Target, a 5'-deoxynucleotidase from Thermofilum (the sequence may be one domain of it): MSIEMSRKSLTDVAFSLINLARTGWMLRGIPGSLAETVAEHSFMSALICMELSEDVKDLDVEKMAIYALLHDLGEAFIGDVVKNFSSSVGETKERIELESVEKGIENELAKKLYGEYSQQQSREAKMAKLCNYIATYIMGLRYREMGFRVDDIIENTKKEIEDFSRELGVWEAVKRRYSL
Binder, the 76-residue starting minibinder: SDVEELIERFREAMKRYLELYKRSKSSGGSSSEDDEVVAAFLEVARLFNEVKHHLQRNPNLGAPQRLFIKVMREFS

The target is an enzyme that removes phosphate from deoxynucleoside monophosphates. The binder occupied a site built from two stretches of its chain: residues 19 to 34, and residues 78 to 96. Much of this surface was apolar, with Met26, Leu27, Ile78, Val81, Val82, Phe85, Val89 and Ile96 exposed to the binder. Charged residues, among them Asp80, Glu91, Lys93 and Arg95, lay between them, and several loop residues offered backbone groups for hydrogen bonding.

The binder was a bundle of three helices. In the starting design, helix 1 placed Met14, Tyr17 and Tyr21 against target residues Phe85, Ser88, Glu91 and Thr92. Helix 2 ran across the centre of the site, with Phe41, Leu42, Phe48, Asn49, Lys52, Leu55 and Gln56 in contact. Helix 3 contributed Gln65, Ile69, Met72 and Phe75, which faced Met26, Leu27, Ile30 and Phe85. All structures and outcomes described here were computed, and none was measured in an experiment. Each mutant was compared with the best design up to that point, called the template.

The first mutant combined F41Y, K52P, P59L and R73F. In the template, Phe41 packed against target residues Ile78, Val89, Thr92, Lys93 and Ile96, while Lys52 hydrogen-bonded to Thr23 and to the backbone of Ala21. Pro59 and Arg73 made only marginal contact, with Ser33 and Leu27 respectively. The combination was predicted to be strongly harmful, and the template was kept. The model gave no reliable placement for the mutant, so its new contacts could not be read. Proline cannot make the side-chain hydrogen bonds of Lys52, which may have contributed, but the four replacements were not separated.

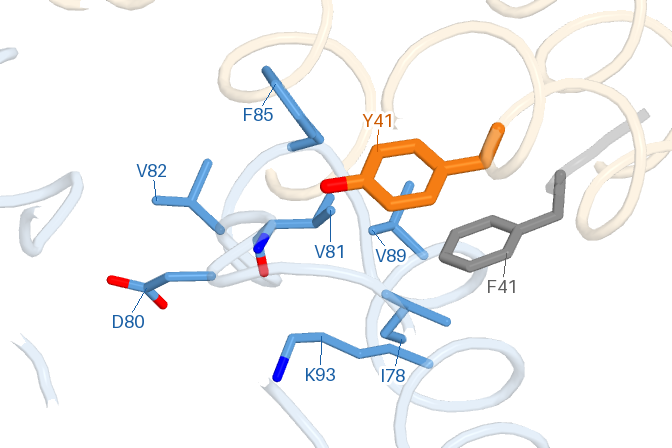
F41Y, with the variant laid onto the earlier design's pose: old side chain gray, new side chain orange, and target residues including Ile78, Val81, Phe85 and Val89 blue. Each close-up shows one of several predicted models, with close polar atoms joined by dashes; the text goes by what most predictions agree on, which may be fewer bonds.

The second mutant carried V38D alone. Val38, on helix 2, had only grazed target residues Arg95 and Ile96. The replacement was predicted to be helpful, and the mutant became the new template. Asp38 formed a salt bridge with Arg95 and packed against Ile96, although it also sat near the like-charged Glu99, and Gln56 lost its hydrogen bond to the backbone of Ala21. The likely reason for the gain was the pairing of opposite charges at a position that had contributed little.

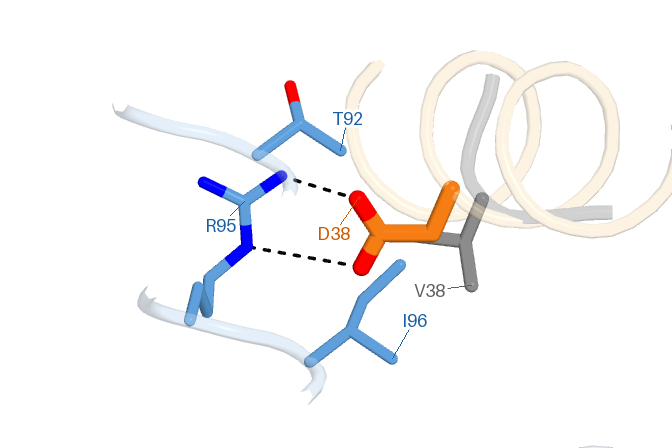
V38D beside target residues Thr92, Arg95 and Ile96.

Next, Y17D was combined with Q56R. Tyr17 packed against target residues Ser88, Val89 and Thr92 and hydrogen-bonded to Thr92 and to the backbone of Ser88; Gln56 packed against Met26 and Gly32. Together the replacements were predicted to be harmful, and the template stood. Arg56 gained hydrogen bonds to the backbone of Gly32 and Ala35, but Asp17 kept only a slight contact with Val89, and binder Lys25 lost its salt bridge with Glu91. The small, charged aspartate probably could not replace the broad contact of the tyrosine ring, though the share due to Q56R remained unknown.

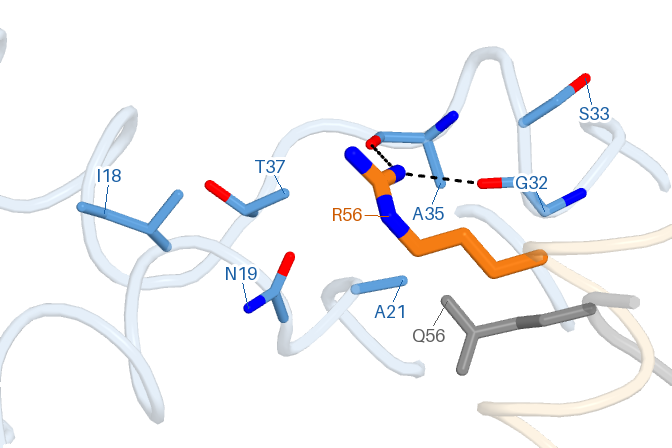
Q56R near target residues Asn19, Ala21, Gly32, Ser33 and Ala35.

Four replacements followed together: M14L, K25R, F48K and Q56F. In the template, Met14 packed against Phe85, Lys25 formed a salt bridge with Glu91, Phe48 packed against Thr23 and Val81, and Gln56 lay against Met26 and Gly32. This mutant was predicted to be strongly harmful and was not carried forward. Its position on the target was too uncertain for contacts to be assigned, so the result could not be traced to any one of the four.

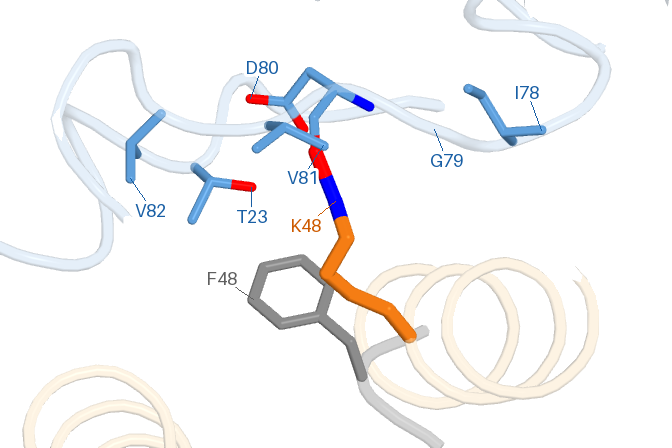
F48K near target residues Thr23, Ile78, Asp80, Val81 and Val82.

S31P was then tested alone, near the start of helix 2, where Ser31 had no lasting contact with the target. It was predicted to be harmless, with no appreciable change, and the template was retained. Pro31 also made no lasting contact, while Phe75 of the binder now packed against Phe85. The distance of position 31 from the target probably explains the small effect.

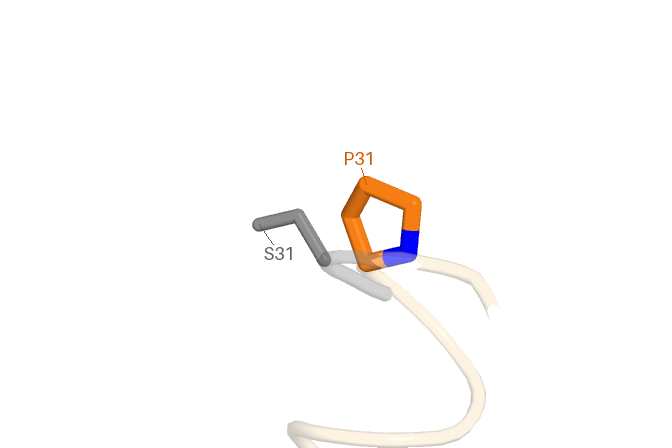
S31P, with no target residue close enough to be drawn.

The next mutant paired Y17R with A45G. Tyr17 still had the packing and hydrogen bonds described above, and Ala45, in the middle of helix 2, lightly touched target residues Ile78 and Val81. The prediction was strongly harmful, and the template remained in place. No dependable arrangement of the complex was obtained. Loss of the aromatic ring at position 17 may have mattered, but A45G was changed at the same time and its effect could not be excluded.

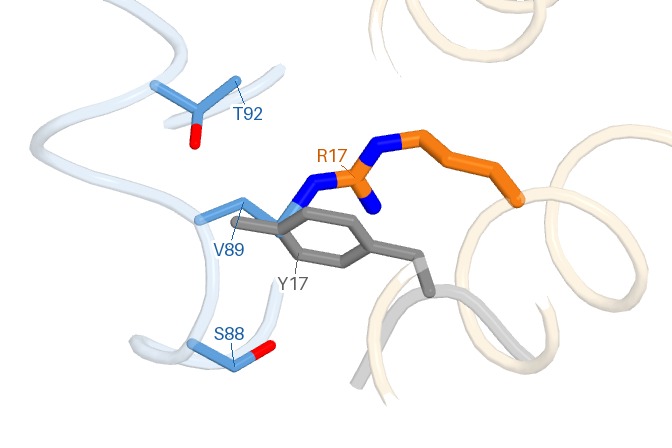
Y17R near target residues Ser88, Val89 and Thr92.

M14Y, Y21K, N49L and Q65W were introduced together. Met14 had packed against Phe85; Tyr21 had packed against Ser88 and hydrogen-bonded to Glu91; Asn49 had hydrogen-bonded to the backbone of Ile78; and Gln65 had only brushed Met26. As a set they were predicted to be harmless, and the template did not change. Tyr14 packed against Phe85 and Val89, Leu49 against Ile78 and Gly79, and Trp65 against Met26 and Pro31. Lys52 gained a salt bridge with Asp80. Against this, Lys21 made only weak contact with Ser88 and Thr92, and the salt bridge between Lys25 and Glu91 disappeared. The added apolar packing may have offset the lost polar contacts.

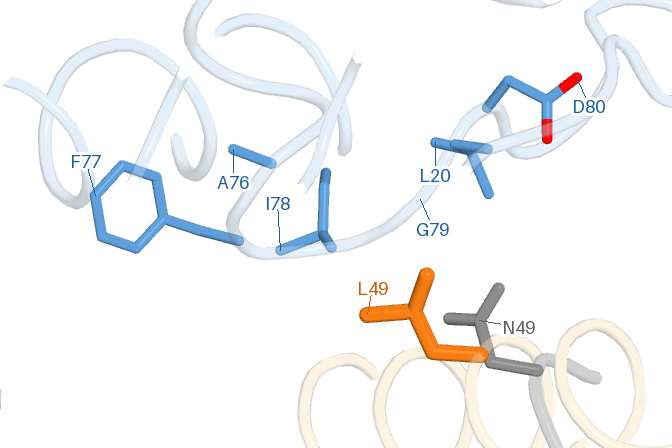
N49L near target residues Leu20, Ile78, Gly79 and Asp80.

Y17H was examined by itself, again at the tyrosine that touched Ser88, Val89 and Thr92. This replacement, too, was predicted to be harmless, and the template was left as it was. His17 packed against Ser88 and Thr92 but made neither of the hydrogen bonds of Tyr17. Elsewhere, Phe41 packed against Ile78, and the backbone of Ser76 hydrogen-bonded to that of Phe85. Histidine is smaller than tyrosine but still aromatic, which may be why it was tolerated.

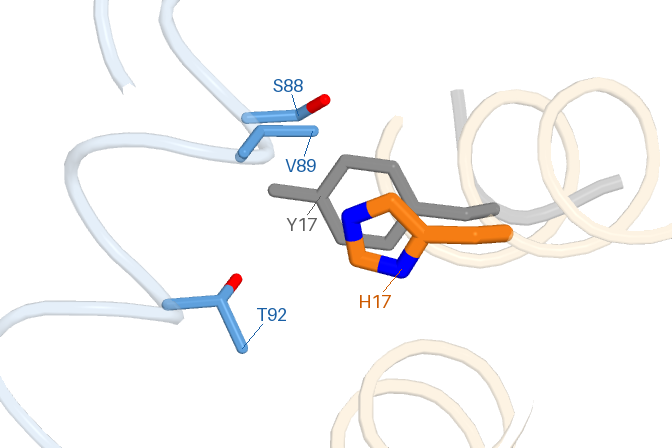
Y17H near target residues Ser88, Val89 and Thr92.

F48Q was also made alone. Phe48, on helix 2, packed against target residues Thr23 and Val81. The mutant was predicted to be helpful and replaced the template. Gln48 hydrogen-bonded to Thr23 and to the backbone of Asp80, and Phe41 gained packing against Ile78. A neutral polar side chain probably suited this spot because it could pair with polar groups that phenylalanine had left unsatisfied.

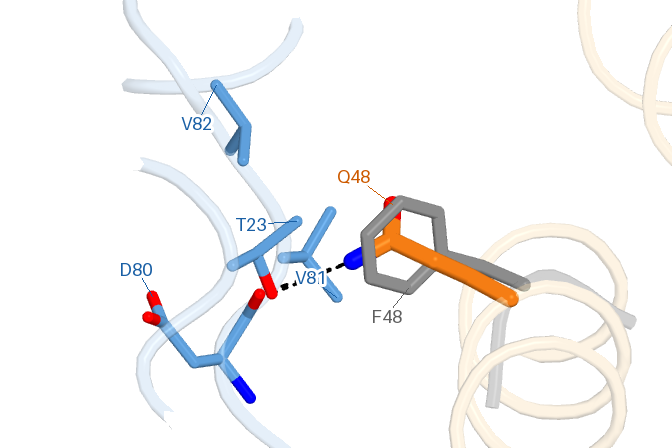
F48Q near target residues Thr23, Asp80, Val81 and Val82.

On this new template, Y17W was combined with N49E. Tyr17 retained its contacts with Ser88, Val89 and Thr92, and Asn49 its hydrogen bond to the backbone of Ile78. The pair was predicted to be harmless, so the template was unchanged. Trp17 packed against Val89 only, whereas Glu49 packed against Gly79 and hydrogen-bonded to the backbone of Asp80. The hydrogen bond from Tyr21 to Glu91 was lost, as was the packing of Phe41 against Ile78. The new contacts may roughly have balanced those given up.

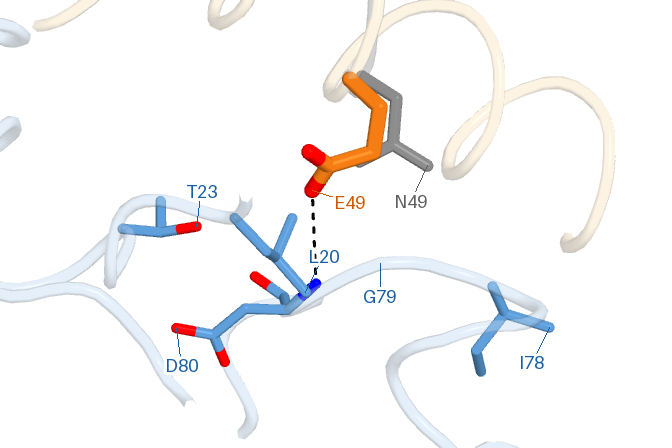
N49E near target residues Leu20, Thr23, Ile78, Gly79 and Asp80.

H54P and M72Y came next. His54, on helix 2, had no lasting contact with the target, while Met72, on helix 3, packed against Leu27, Val82 and Phe85. The two replacements were predicted to be helpful together, and the mutant became the template. Pro54 still made no lasting contact. Tyr72 packed against Thr23, Leu27 and Phe85, Gln48 gained packing against Val81, and Gln56 hydrogen-bonded to the backbone of Ala21. An aromatic ring beside Phe85 may have been favourable, but the contribution of H54P was not isolated.

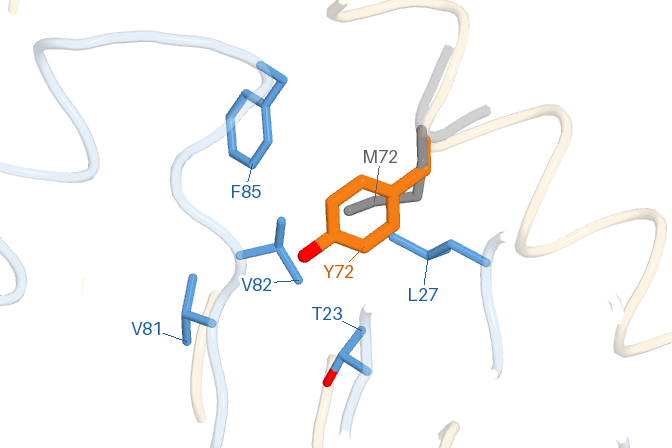
M72Y near target residues Thr23, Leu27, Val81, Val82 and Phe85.

Y72F then removed a single hydroxyl group from the residue that packed against Thr23, Leu27 and Phe85. It was predicted to be harmful, and Tyr72 was kept. Phe72 packed against Leu27, Val82 and Phe85 but no longer against Thr23, and Gln48 lost its packing against Val81. The hydroxyl probably suited the polar edge of the site near Thr23, although no hydrogen bond from Tyr72 had been seen, so the contacts explain the result only in part.

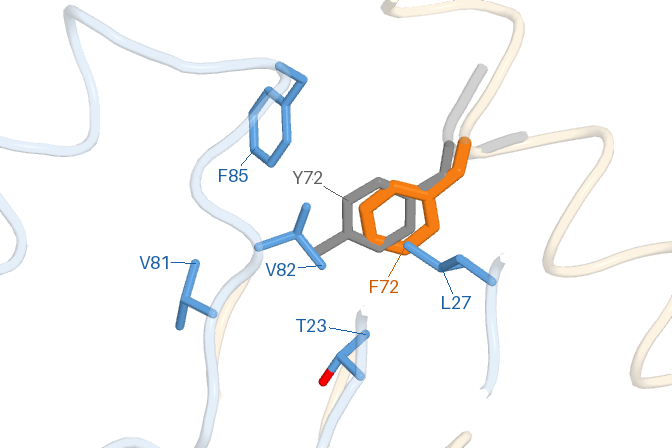
Y72F near target residues Thr23, Leu27, Val81, Val82 and Phe85.

I7V, S24Y, D34L and H53K were combined in the following mutant. None of the four original residues had a lasting contact with the target. The set was predicted to be helpful, and it was carried forward as the template. Leu34 packed against Arg95, while Val7, Tyr24 and Lys53 remained without lasting contacts. Phe68 gained packing against Thr23, Tyr72 gained packing against Val82, and Asp38 no longer lay close to Glu99. Leu34 may have helped by covering the hydrocarbon part of the Arg95 side chain, but the four effects were not separated.

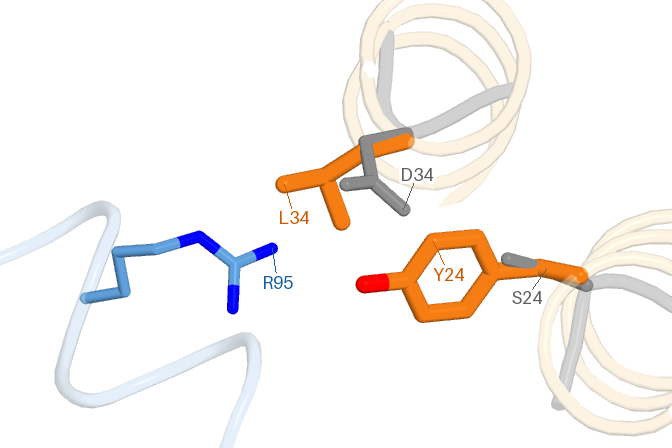
D34L and S24Y, with target residue Arg95.

A45F was tested alone. Ala45 packed against target residue Ile78 at the centre of helix 2. The replacement was predicted to be strongly harmful, and alanine was retained. Phe45 did pack against Val81 and Val89, but Phe41 lost Val81, Leu42 lost Ile96, and Asn49 lost its hydrogen bond to the backbone of Ile78. The larger side chain probably pushed its neighbours out of their places.

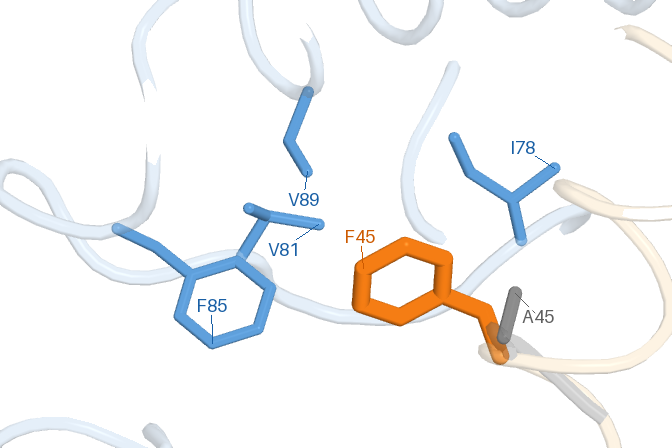
A45F near target residues Ile78, Val81, Phe85 and Val89.

D38E, F41Y, L55F and F75L were then made at once. Asp38 held its salt bridge with Arg95 and packed against Ile96; Phe41 packed against Ile78, Val81, Thr92, Lys93 and Ile96; Leu55 packed against Met26; and Phe75 made slight contact with Phe85. The outcome was predicted to be strongly harmful, and the template was preserved. Again the model could not settle on a placement. Three of the four positions had made firm contacts, but which replacement was to blame could not be determined.

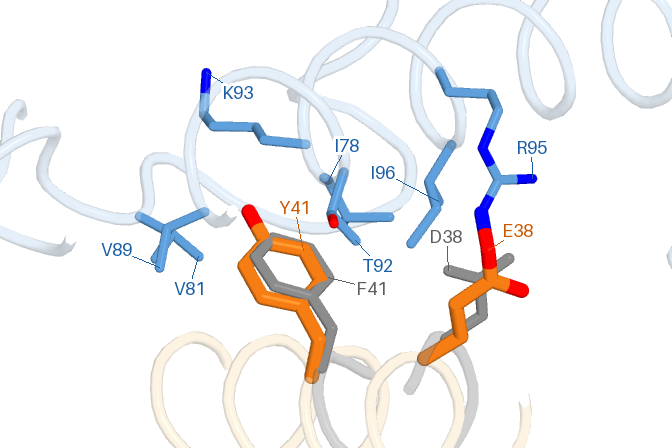
F41Y and D38E near target residues Ile78, Val81, Lys93, Arg95 and Ile96.

Q65M altered helix 3 alone, where Gln65 hydrogen-bonded to the backbone of Met26 and Ile30. It was predicted to be harmful, and glutamine stayed. Met65 packed against Met26, but Leu55 lost its own packing there. Methionine cannot replace the hydrogen bonds of glutamine, which probably left the target's backbone groups without partners.

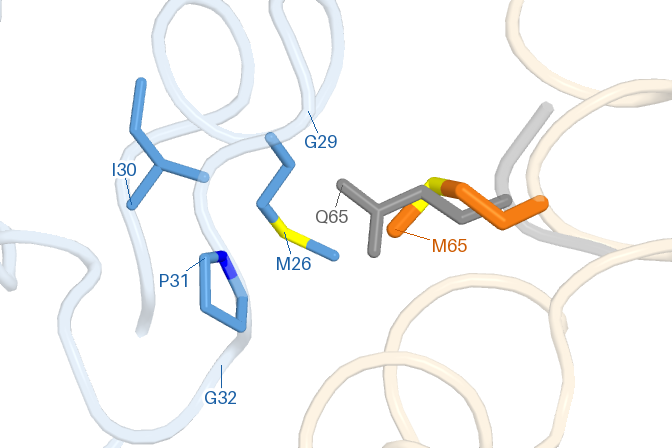
Q65M near target residues Met26, Gly29, Ile30 and Pro31.

Q48I was paired with the same Q65M replacement. Gln48 hydrogen-bonded to the backbone of Asp80 and packed against Val81, and Gln65 made the two hydrogen bonds just described. The pair was predicted to be harmful, and the template was not replaced. Ile48 kept the packing against Val81 but not the hydrogen bond, Met65 barely reached Met26, and the contacts of Leu55 with Met26 and of Phe68 with Thr23 were lost. Because Q65M had been harmful alone, the part played by Q48I remained uncertain.

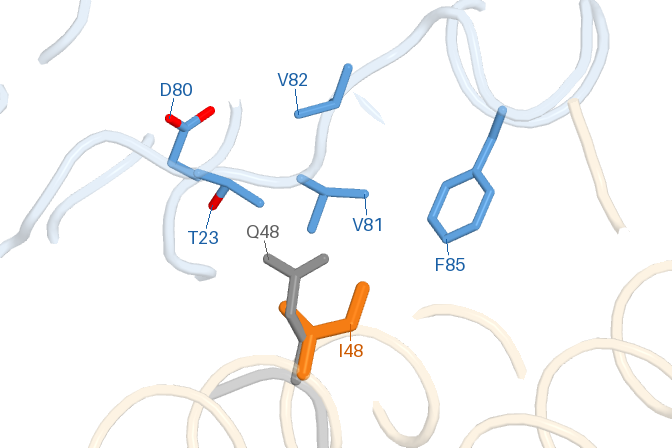
Q48I near target residues Thr23, Asp80, Val81, Val82 and Phe85.

The best design overall was therefore the mutant that introduced I7V, S24Y, D34L and H53K, which also carried V38D, F48Q, H54P and M72Y. It was predicted to be far better than the starting design, with a confidently modelled interface, although whether it binds is unknown.
Final design: SDVEELVERFREAMKRYLELYKRYKSSGGSSSELDEVDAAFLEVARLQNEVKKPLQRNPNLGAPQRLFIKVYREFS

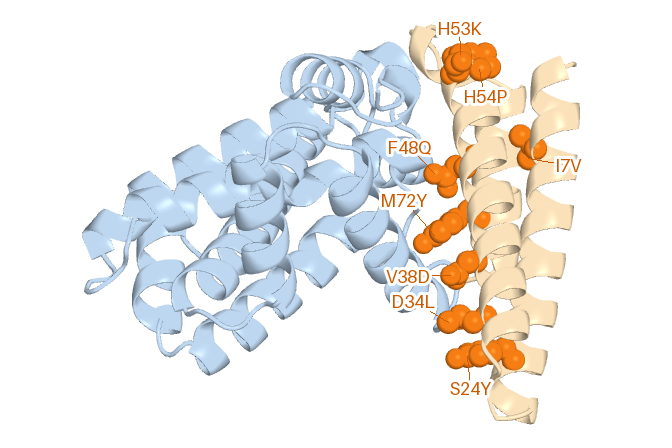
The whole final complex, with the target pale blue, the binder pale orange, and the side chains that differ from the start shown as orange spheres.

For this target, the predictions favoured a binder whose central helix combined apolar packing with well-placed polar groups. Phe41 lay across Ile78, Val81, Thr92, Lys93 and Ile96, and both mutants containing F41Y were strongly harmful, though never with that replacement alone. Position 45 called for a small side chain: phenylalanine was strongly harmful there, while glycine was tested only alongside Y17R. Position 48 favoured neutral, polar glutamine over phenylalanine; lysine and isoleucine appeared only in harmful combinations.

At the Arg95 end of the site, a negative charge at position 38 was favoured over valine, and leucine at position 34 may have added useful cover. Position 17 appeared to need an aromatic side chain, since histidine alone and tryptophan in a pair were harmless, whereas the pairs containing aspartate or arginine were harmful. On helix 3, tyrosine at position 72 was favoured over phenylalanine. Glutamine at position 65 was favoured over methionine once it was bonded to the backbone of Met26 and Ile30; tryptophan was tolerated in a group of four, tested before those bonds were present in the template. Position 49 was more permissive, as leucine and glutamate were both harmless in combination.

The predictions therefore advised against bulk at position 45, against giving up the hydrogen bonds of Gln65 for apolar contact, and against losing the ring at position 17. They also suggested caution in changing several contact residues at once, because such mutants often lost a definable placement and then revealed little about their individual replacements.